Client: A glutamate on a helix of the target, UPF0122 protein ES1_09730 from Eubacteriales, lies where my nanobody's CDR1, CDR3 and framework meet.

The target sequence is MTVKGNTDGQRSGKMSKNIENAILLDTYGSMLTEKQYDTLSLYYDEDLSLSEIAENMGITRQGVHKCIRTAEEYLAQLEETLGFAQKYRNVCDLCDKLTALTDENVGSADEKEKMRSIIEDIKNAI

The starting binder is QVQLQESGGGLVQPGGSLRLSCAASGFTFPYAFMSWVRQAPGEGREWVSSIMPSTGSTYYDDSVKGRFTIARDNVKNTLYLLMDSLKSDDTAVYYCTTSVRRHIFGPSEKVWGQGTQVTVSS

Co-folded model of the target and the binder:
């Protein structure tokens, strides 16, 4: 029960913060305004509370919350339009499948090395 | 590839000062989001201060405001934490961190140094 620990971590959602939004920040952070980037970086990368961010920026907690929600909506719109985060995941998943197939199938060592090299090149190009 | 190396820690009396340094290599230093994080024995890691990439905006935990100053030297690729008016509660291992990405549109990765010990005791 508590040894598995999953319910405790899941129930502290504010402390966990939405991982999908952290991924979008990682993907599109360069497209945010300076204020949005600073706010989201403190919030997601340094795990500050809304109150801690508000103190640092000299604005209200409600103002921080609005800045975060506005930035998150913009990130979501970027992903809906461009899909770069999902494309990256899809390509990595396909590369993992190719790696598994290469490892399971018997071929010459030279052929396996060529396939692994191409897979690595794909991962590095995206 | 990305490497962070902290130095400048030591033993100091309450009210004293220290200057921590973090030498950085393997990334574009002026465009990096950089932070100091500390960890006291038996406790979790605690954010101390951050400096933002383009404007150099600085942010501080409330417990260190007015006493600590984060700064960076883009010529030497070095991040600093100037600590004044040190208290016993500041005793911790201090880590330098940065977030780096390989492409402008791609996942970032948080990198940590090995840490430097700061001990404040009489």
């Amino acid at each position: 029960m508590t040894v598995k620990g999953n319910t405790d971590g899941q129930r502290s959602g504010k402390m966990s913060k939405n991982i999908e939004n952290a991924i979008l920040l990682d993907t599109y952070g360069s497209m945010l305004t300076e204020k949005q980037y600073d706010t989201l970086s403190l919030y997601y990368d340094e795990d500050l509370s809304l109150s801690e961010i508000a103190e640092n920026m000299g604005i209200t907690r409600q103002g921080v919350h609005k800045c975060i929600r506005t930035a998150e909506e913009y990130l979501a719109q970027l992903e809906e339009t461009l899909g770069f985060a999902q494309k990256y995941r899809n390509v990595c998943d396909l590369c993992d499948k190719l790696t598994a197939l290469t490892d399971e199938n018997v071929g010459s060592a030279d052929e396996k090395e060529k396939m692994r090299s191409i897979i690595e090149d794909i991962k590095n190009a995206i | 590839q990305v490497q962070l190396q902290e130095s400048g820690g030591g033993l100091v009396q309450p009210g004293g000062s220290l200057r921590l340094s973090c030498a950085a290599s393997g990334f574009t230093f002026p465009y990096a989001f950089m932070s100091w994080v500390r960890q006291a024995p038996g406790e979790g890691r605690e954010w101390v201060s951050s400096i933002m990439p383009s404007t150099g905006s600085t942010y501080y935990d409330d417990s260190v405001k007015g006493r600590f100053t984060i700064a960076r030297d883009n010529v030497k690729n070095t991040l600093y934490l100037l600590m004044d008016s040190l208290k016993s509660d500041d005793t911790a291992v201090y880590y330098c961190t940065t977030s780096v990405r390989r492409h402008i549109f791609g996942p970032s990765e948080k990198v940590w140094g090995q840490g430097t010990q700061v001990t404040v005791s009489s």

Consultant: That is target E46, numbering each chain sequentially rather than by an antibody scheme. It accepts a hydrogen bond from binder S35, forms a salt bridge with K110 and rests against W47. Binder CDR2 covers target D38 and L42, while CDR3 reaches target F84 and Y88. All structures and binding effects here are computed estimates, untested by experiment.

Client: What does M52S+H103G+I104F do to the binder?

Consultant: Predicted binding is stronger, and this becomes the running best. In CDR2, methionine 52 lies against target D38 and L42, whereas serine hydrogen-bonds to target E34 and D38. A hydroxyl plausibly suits that acidic patch better. CDR3 positions 103 and 104 only graze the target before and after, but credit cannot be divided among the changes.

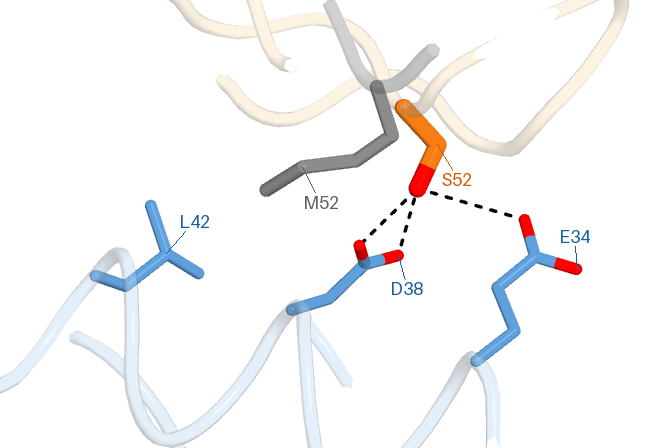
M52S beside target E34, D38 and L42, with the old side chain gray, the new one orange and target residues blue. In every panel, a dashed line is a polar contact in that particular model; a bond that most other predictions lack is treated as absent in the text.

Client: How about S35D+F105M?

Consultant: The calculation strongly disfavors it. In the running best, S35 of CDR1 bonds to target E46, and F105 of CDR3 nestles against target F84 and I126. The variant has no reliable placement, so its contacts are unknown. Aspartate might repel the glutamate, and methionine might fit less well than a ring.

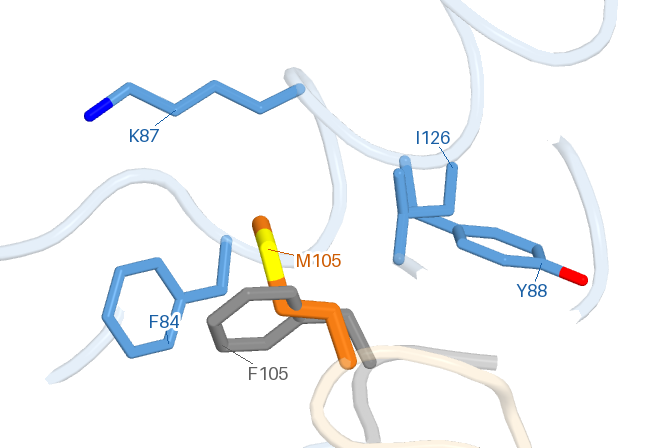
F105M with target F84, K87, Y88 and I126.

Client: And P30S+Y31S, in CDR1?

Consultant: The modelled interface improves, so both serines join the running best. Neither position holds a lasting contact before or after. Elsewhere, binder S54 gains a backbone hydrogen bond to target E34, while S108 stops leaning on target D26 and K110 loses its bond to target D45. The benefit may be indirect; the contacts do not settle it.

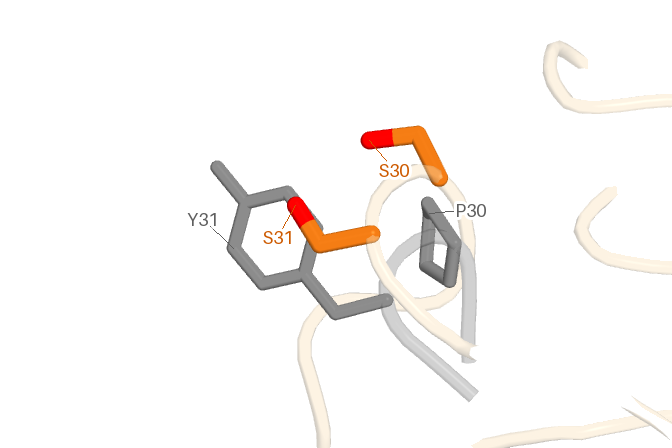
P30S+Y31S, with no target residue near enough to draw.

Client: What happens with Y59R+G103L?

Consultant: Predicted binding is much weaker. Y59 in CDR2 hydrogen-bonds to target D38 and spreads over it and target L42, N56 and M57. Arginine makes a salt bridge with that aspartate but leaves N56 and M57, suggesting that charge pairing cannot replace the ring's coverage. Leucine 103, like glycine, only brushes the target, though it could restrict the loop.

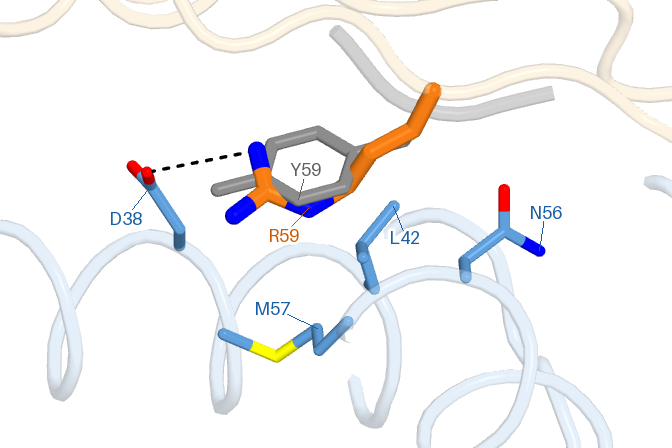
Y59R with target D38, L42, N56 and M57.

Client: What about F33V+S52L+G106R?

Consultant: It is heavily disfavored, and no dependable bound arrangement emerges. Beforehand, F33 in CDR1 sits against target Y37, D38 and S41, S52 touches target E34, and G106 in CDR3 pairs its backbone with target I126. Arginine may disturb a conformation that glycine allows, but any of these changes could be responsible.

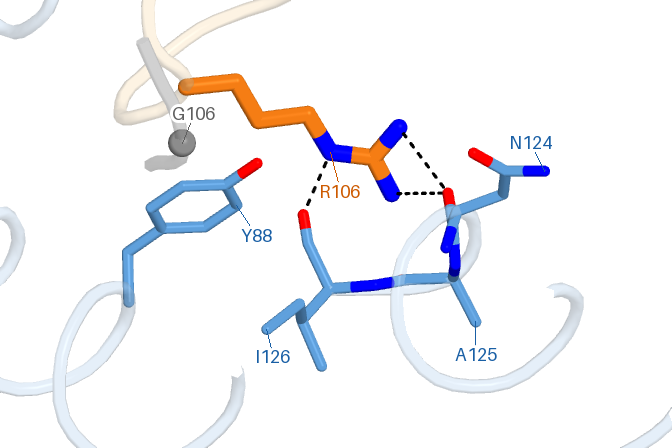
G106R with target Y88, N124, A125 and I126.

Client: How does F33V+S52F compare?

Consultant: The modelled interface deteriorates. Valine 33 retains only target Y37, while phenylalanine 52 lies across target Y37, D38, S41 and L42. Binder S54 and T55 lose their backbone bonds to target E34. The new packing apparently fails to repay these losses, even with a salt bridge added between binder R102 and target E120.

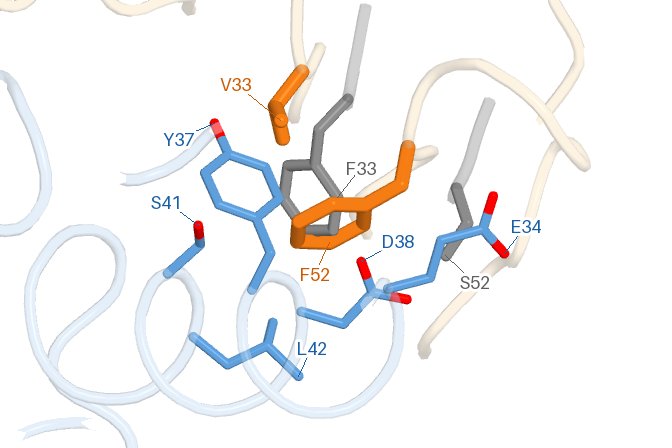
F33V+S52F with target E34, Y37, D38, S41 and L42.

Client: And S52K+T58A, both in CDR2?

Consultant: This trial gives far weaker predicted binding. Lysine still touches target E34 and adds a salt bridge to target D38, while alanine drops a faint contact with target N56. However, S54 loses its backbone bond to target E34, and T55 stops hydrogen-bonding to it altogether. Those bonds seem more valuable than an added opposite charge.

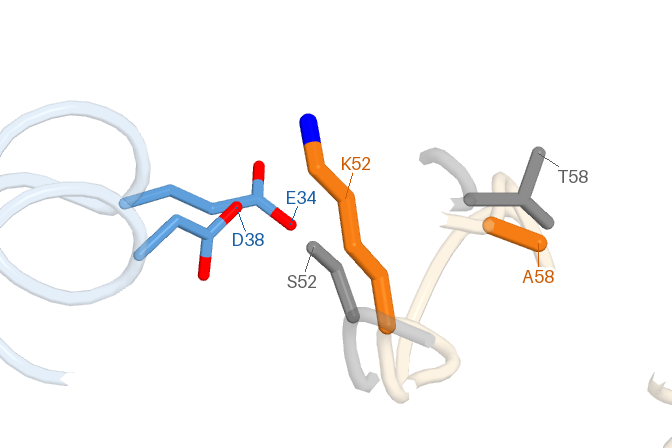
S52K+T58A with target E34 and D38.

Client: What comes of S54D+T97D+S108T?

Consultant: It is disfavored by the calculation. Aspartate 54 in CDR2 gives up serine's hydrogen bonds to target E34. At the base of CDR3, previously uninvolved position 97 now puts a negative charge near target E46. Threonine 108 trades backbone pairing with target D26 for side-chain bonding and packing there. Placing acids beside acids is a likely cost.

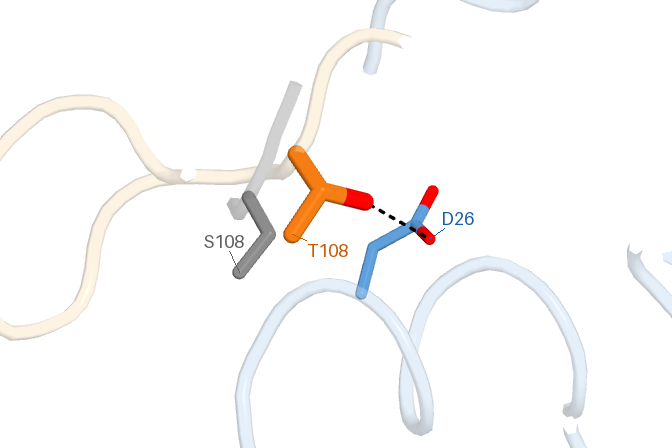
S108T with target D26.

Client: Where does F33V+F105L land?

Consultant: Predicted binding is essentially unchanged, and the running best stays. Valine again holds only target Y37. Leucine 105 loses target K87 but keeps target F84, Y88 and I126, including the backbone pairing. Smaller hydrophobic residues thus appear tolerable here, at least together, which points toward the accompanying changes in the earlier F33V trials.

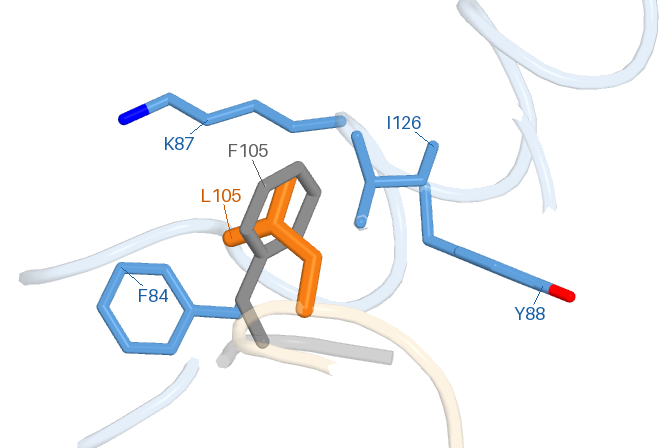
F105L with target F84, K87, Y88 and I126.

Client: What does P53T+S54L do?

Consultant: The modelled interface deteriorates sharply. Proline 53 rests on target E34, whereas threonine has no stable contact. Leucine 54 merely skims that glutamate, with no hydroxyl to offer it. Neighboring S52 loses its contact there and T55 its backbone bond, so the whole CDR2 turn seems to loosen.

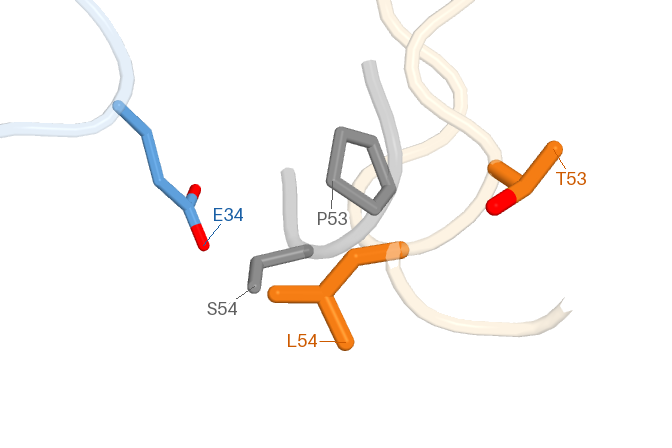
P53T+S54L with target E34.

Client: And R102P+P107L, in CDR3?

Consultant: The calculation has no real preference, so neither is kept. Position 102 loses its hydrogen bond to target N124, and position 107 moves from target D26 and Y88 to target I23. New bonds from binder S99 to target D45 and from S108 to target D26 may offset the losses, which include S54's backbone bond.

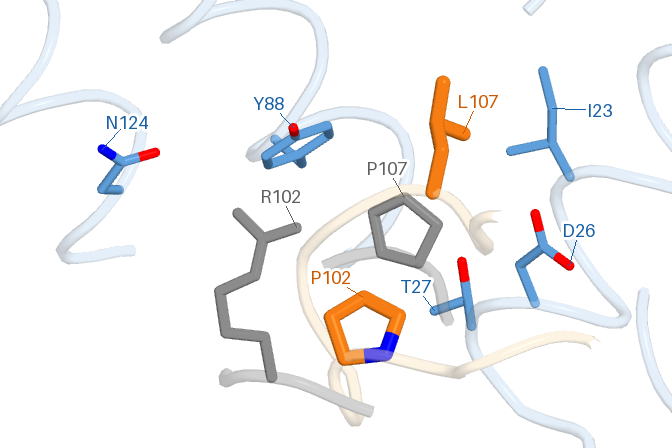
R102P+P107L with target I23, D26, T27, Y88 and N124.

Client: How does S52A+S54L fare?

Consultant: Binding is predicted to be much weaker. Alanine 52 leaves target E34 and scarcely reaches target D38. Leucine 54 touches the glutamate without serine's hydrogen bonds, and T55's backbone bond to it disappears. Both changes remove hydroxyls, suggesting that nonpolar contact is a poor substitute around this carboxylate.

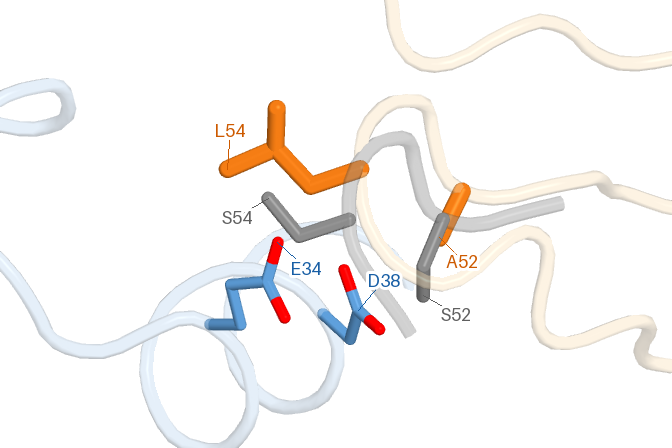
S52A+S54L with target E34 and D38.

Client: What about A32S+S54L+G103R?

Consultant: That combination is disfavored by the calculation. Leucine again replaces hydrogen bonding to target E34 with simple contact, and S52 lets go of it. Position 32 in CDR1 remains without a steady partner, and arginine 103 only grazes target A125. S54L is the recurring suspect, although it never appears alone.

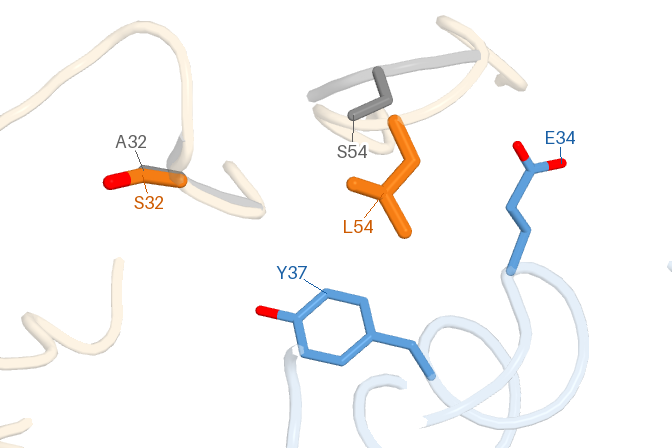
A32S+S54L with target E34 and Y37, the old binder overlaid on the new pose.

Client: And P53Y+S54K+Y59H?

Consultant: There is a large deterioration in the modelled interface. Position 53 shifts from target E34 to target Y37, and lysine 54 touches the glutamate without a hydrogen bond or salt bridge. Histidine 59 preserves the bond to target D38 but, like arginine, misses target N56 and M57. Either part of CDR2 could account for the loss.

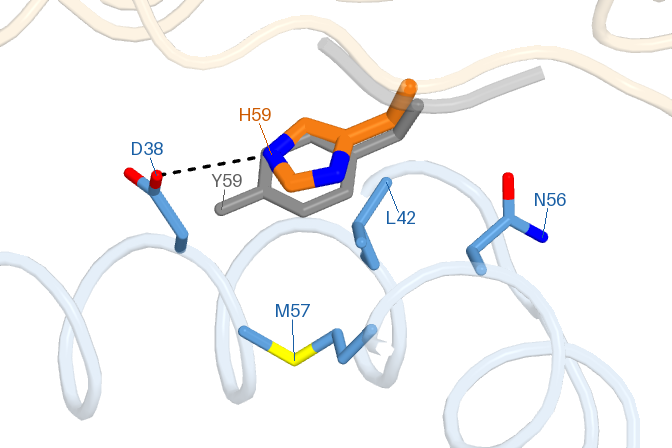
Y59H with target D38, L42, N56 and M57.

Client: What follows from T55H+P107N+K110E?

Consultant: Predicted binding weakens greatly. Histidine 55 abandons threonine's hold on target E34, and S54's bonds go with it. Asparagine 107 keeps target Y88 but loses target D26. Reversing the charge at CDR3 position 110 removes the salt bridge to target E46. Releasing both glutamates probably explains much of the drop.

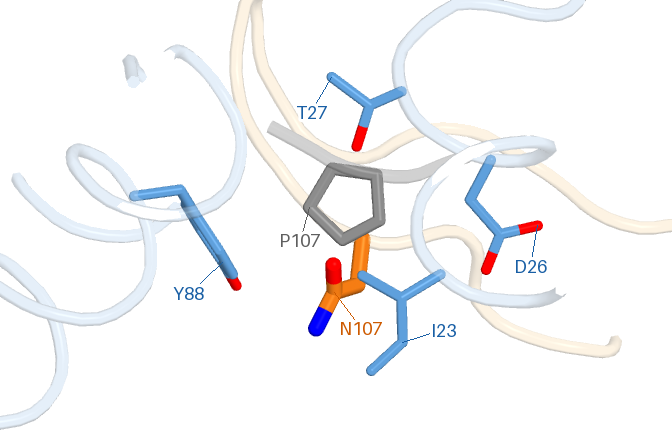
P107N with target I23, D26, T27 and Y88.

Client: How about S52T+S99N+P107A?

Consultant: The calculation disfavors it by a wide margin. Threonine 52 contacts target D38 in place of E34, and S54 and T55 lose their backbone bonds to that glutamate. In CDR3, asparagine 99 turns a glancing contact with target D45 into a hydrogen bond, but alanine 107 hardly reaches target D26 and Y88. Even an extra methyl at 52 may unsettle CDR2, though this trial cannot isolate that.

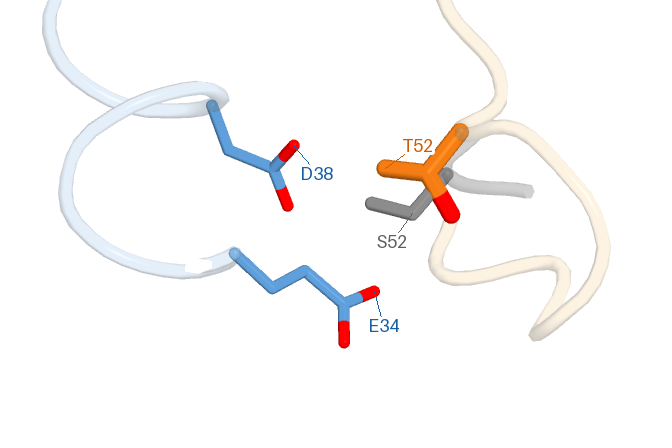
S52T with target E34 and D38.

Client: Which design ranks highest overall?

Consultant: The one carrying P30S+Y31S+M52S+H103G+I104F. Its predicted binding is far stronger than the starting binder's, with moderate confidence in the modelled interface.

Its sequence is QVQLQESGGGLVQPGGSLRLSCAASGFTFSSAFMSWVRQAPGEGREWVSSISPSTGSTYYDDSVKGRFTIARDNVKNTLYLLMDSLKSDDTAVYYCTTSVRRGFFGPSEKVWGQGTQVTVSS

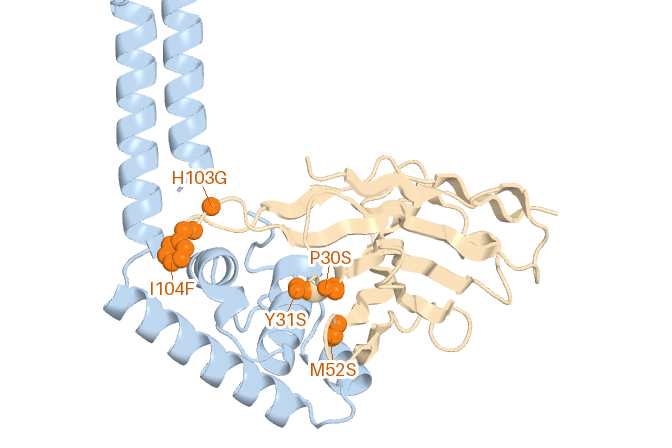
The whole final complex, with the target pale blue, the binder pale orange and side chains that differ from the start as orange spheres.

Client: So what does this target want from a binder?

Consultant: The predictions favor a compact CDR2 turn around target E34, with binder S52 and P53 against it and S54 and T55 donating hydrogen bonds from backbone and hydroxyls. They also favor tyrosine at 59, spanning target D38, L42, N56 and M57, and a hydroxyl at 35 and positive charge at 110 for target E46, beside framework W47. In CDR3, positions 104 to 106 pair their backbone with target I126, while a hydrophobic side chain at 105 meets target F84 and Y88.

Binder positions 33, 102 and 107 appear more forgiving. The calculation argues against putting acids near target E34 or E46, replacing Y59, or exchanging the CDR2 serines, even for lysines of seemingly complementary charge. Because every trial combines changes, these preferences for single positions remain inferences.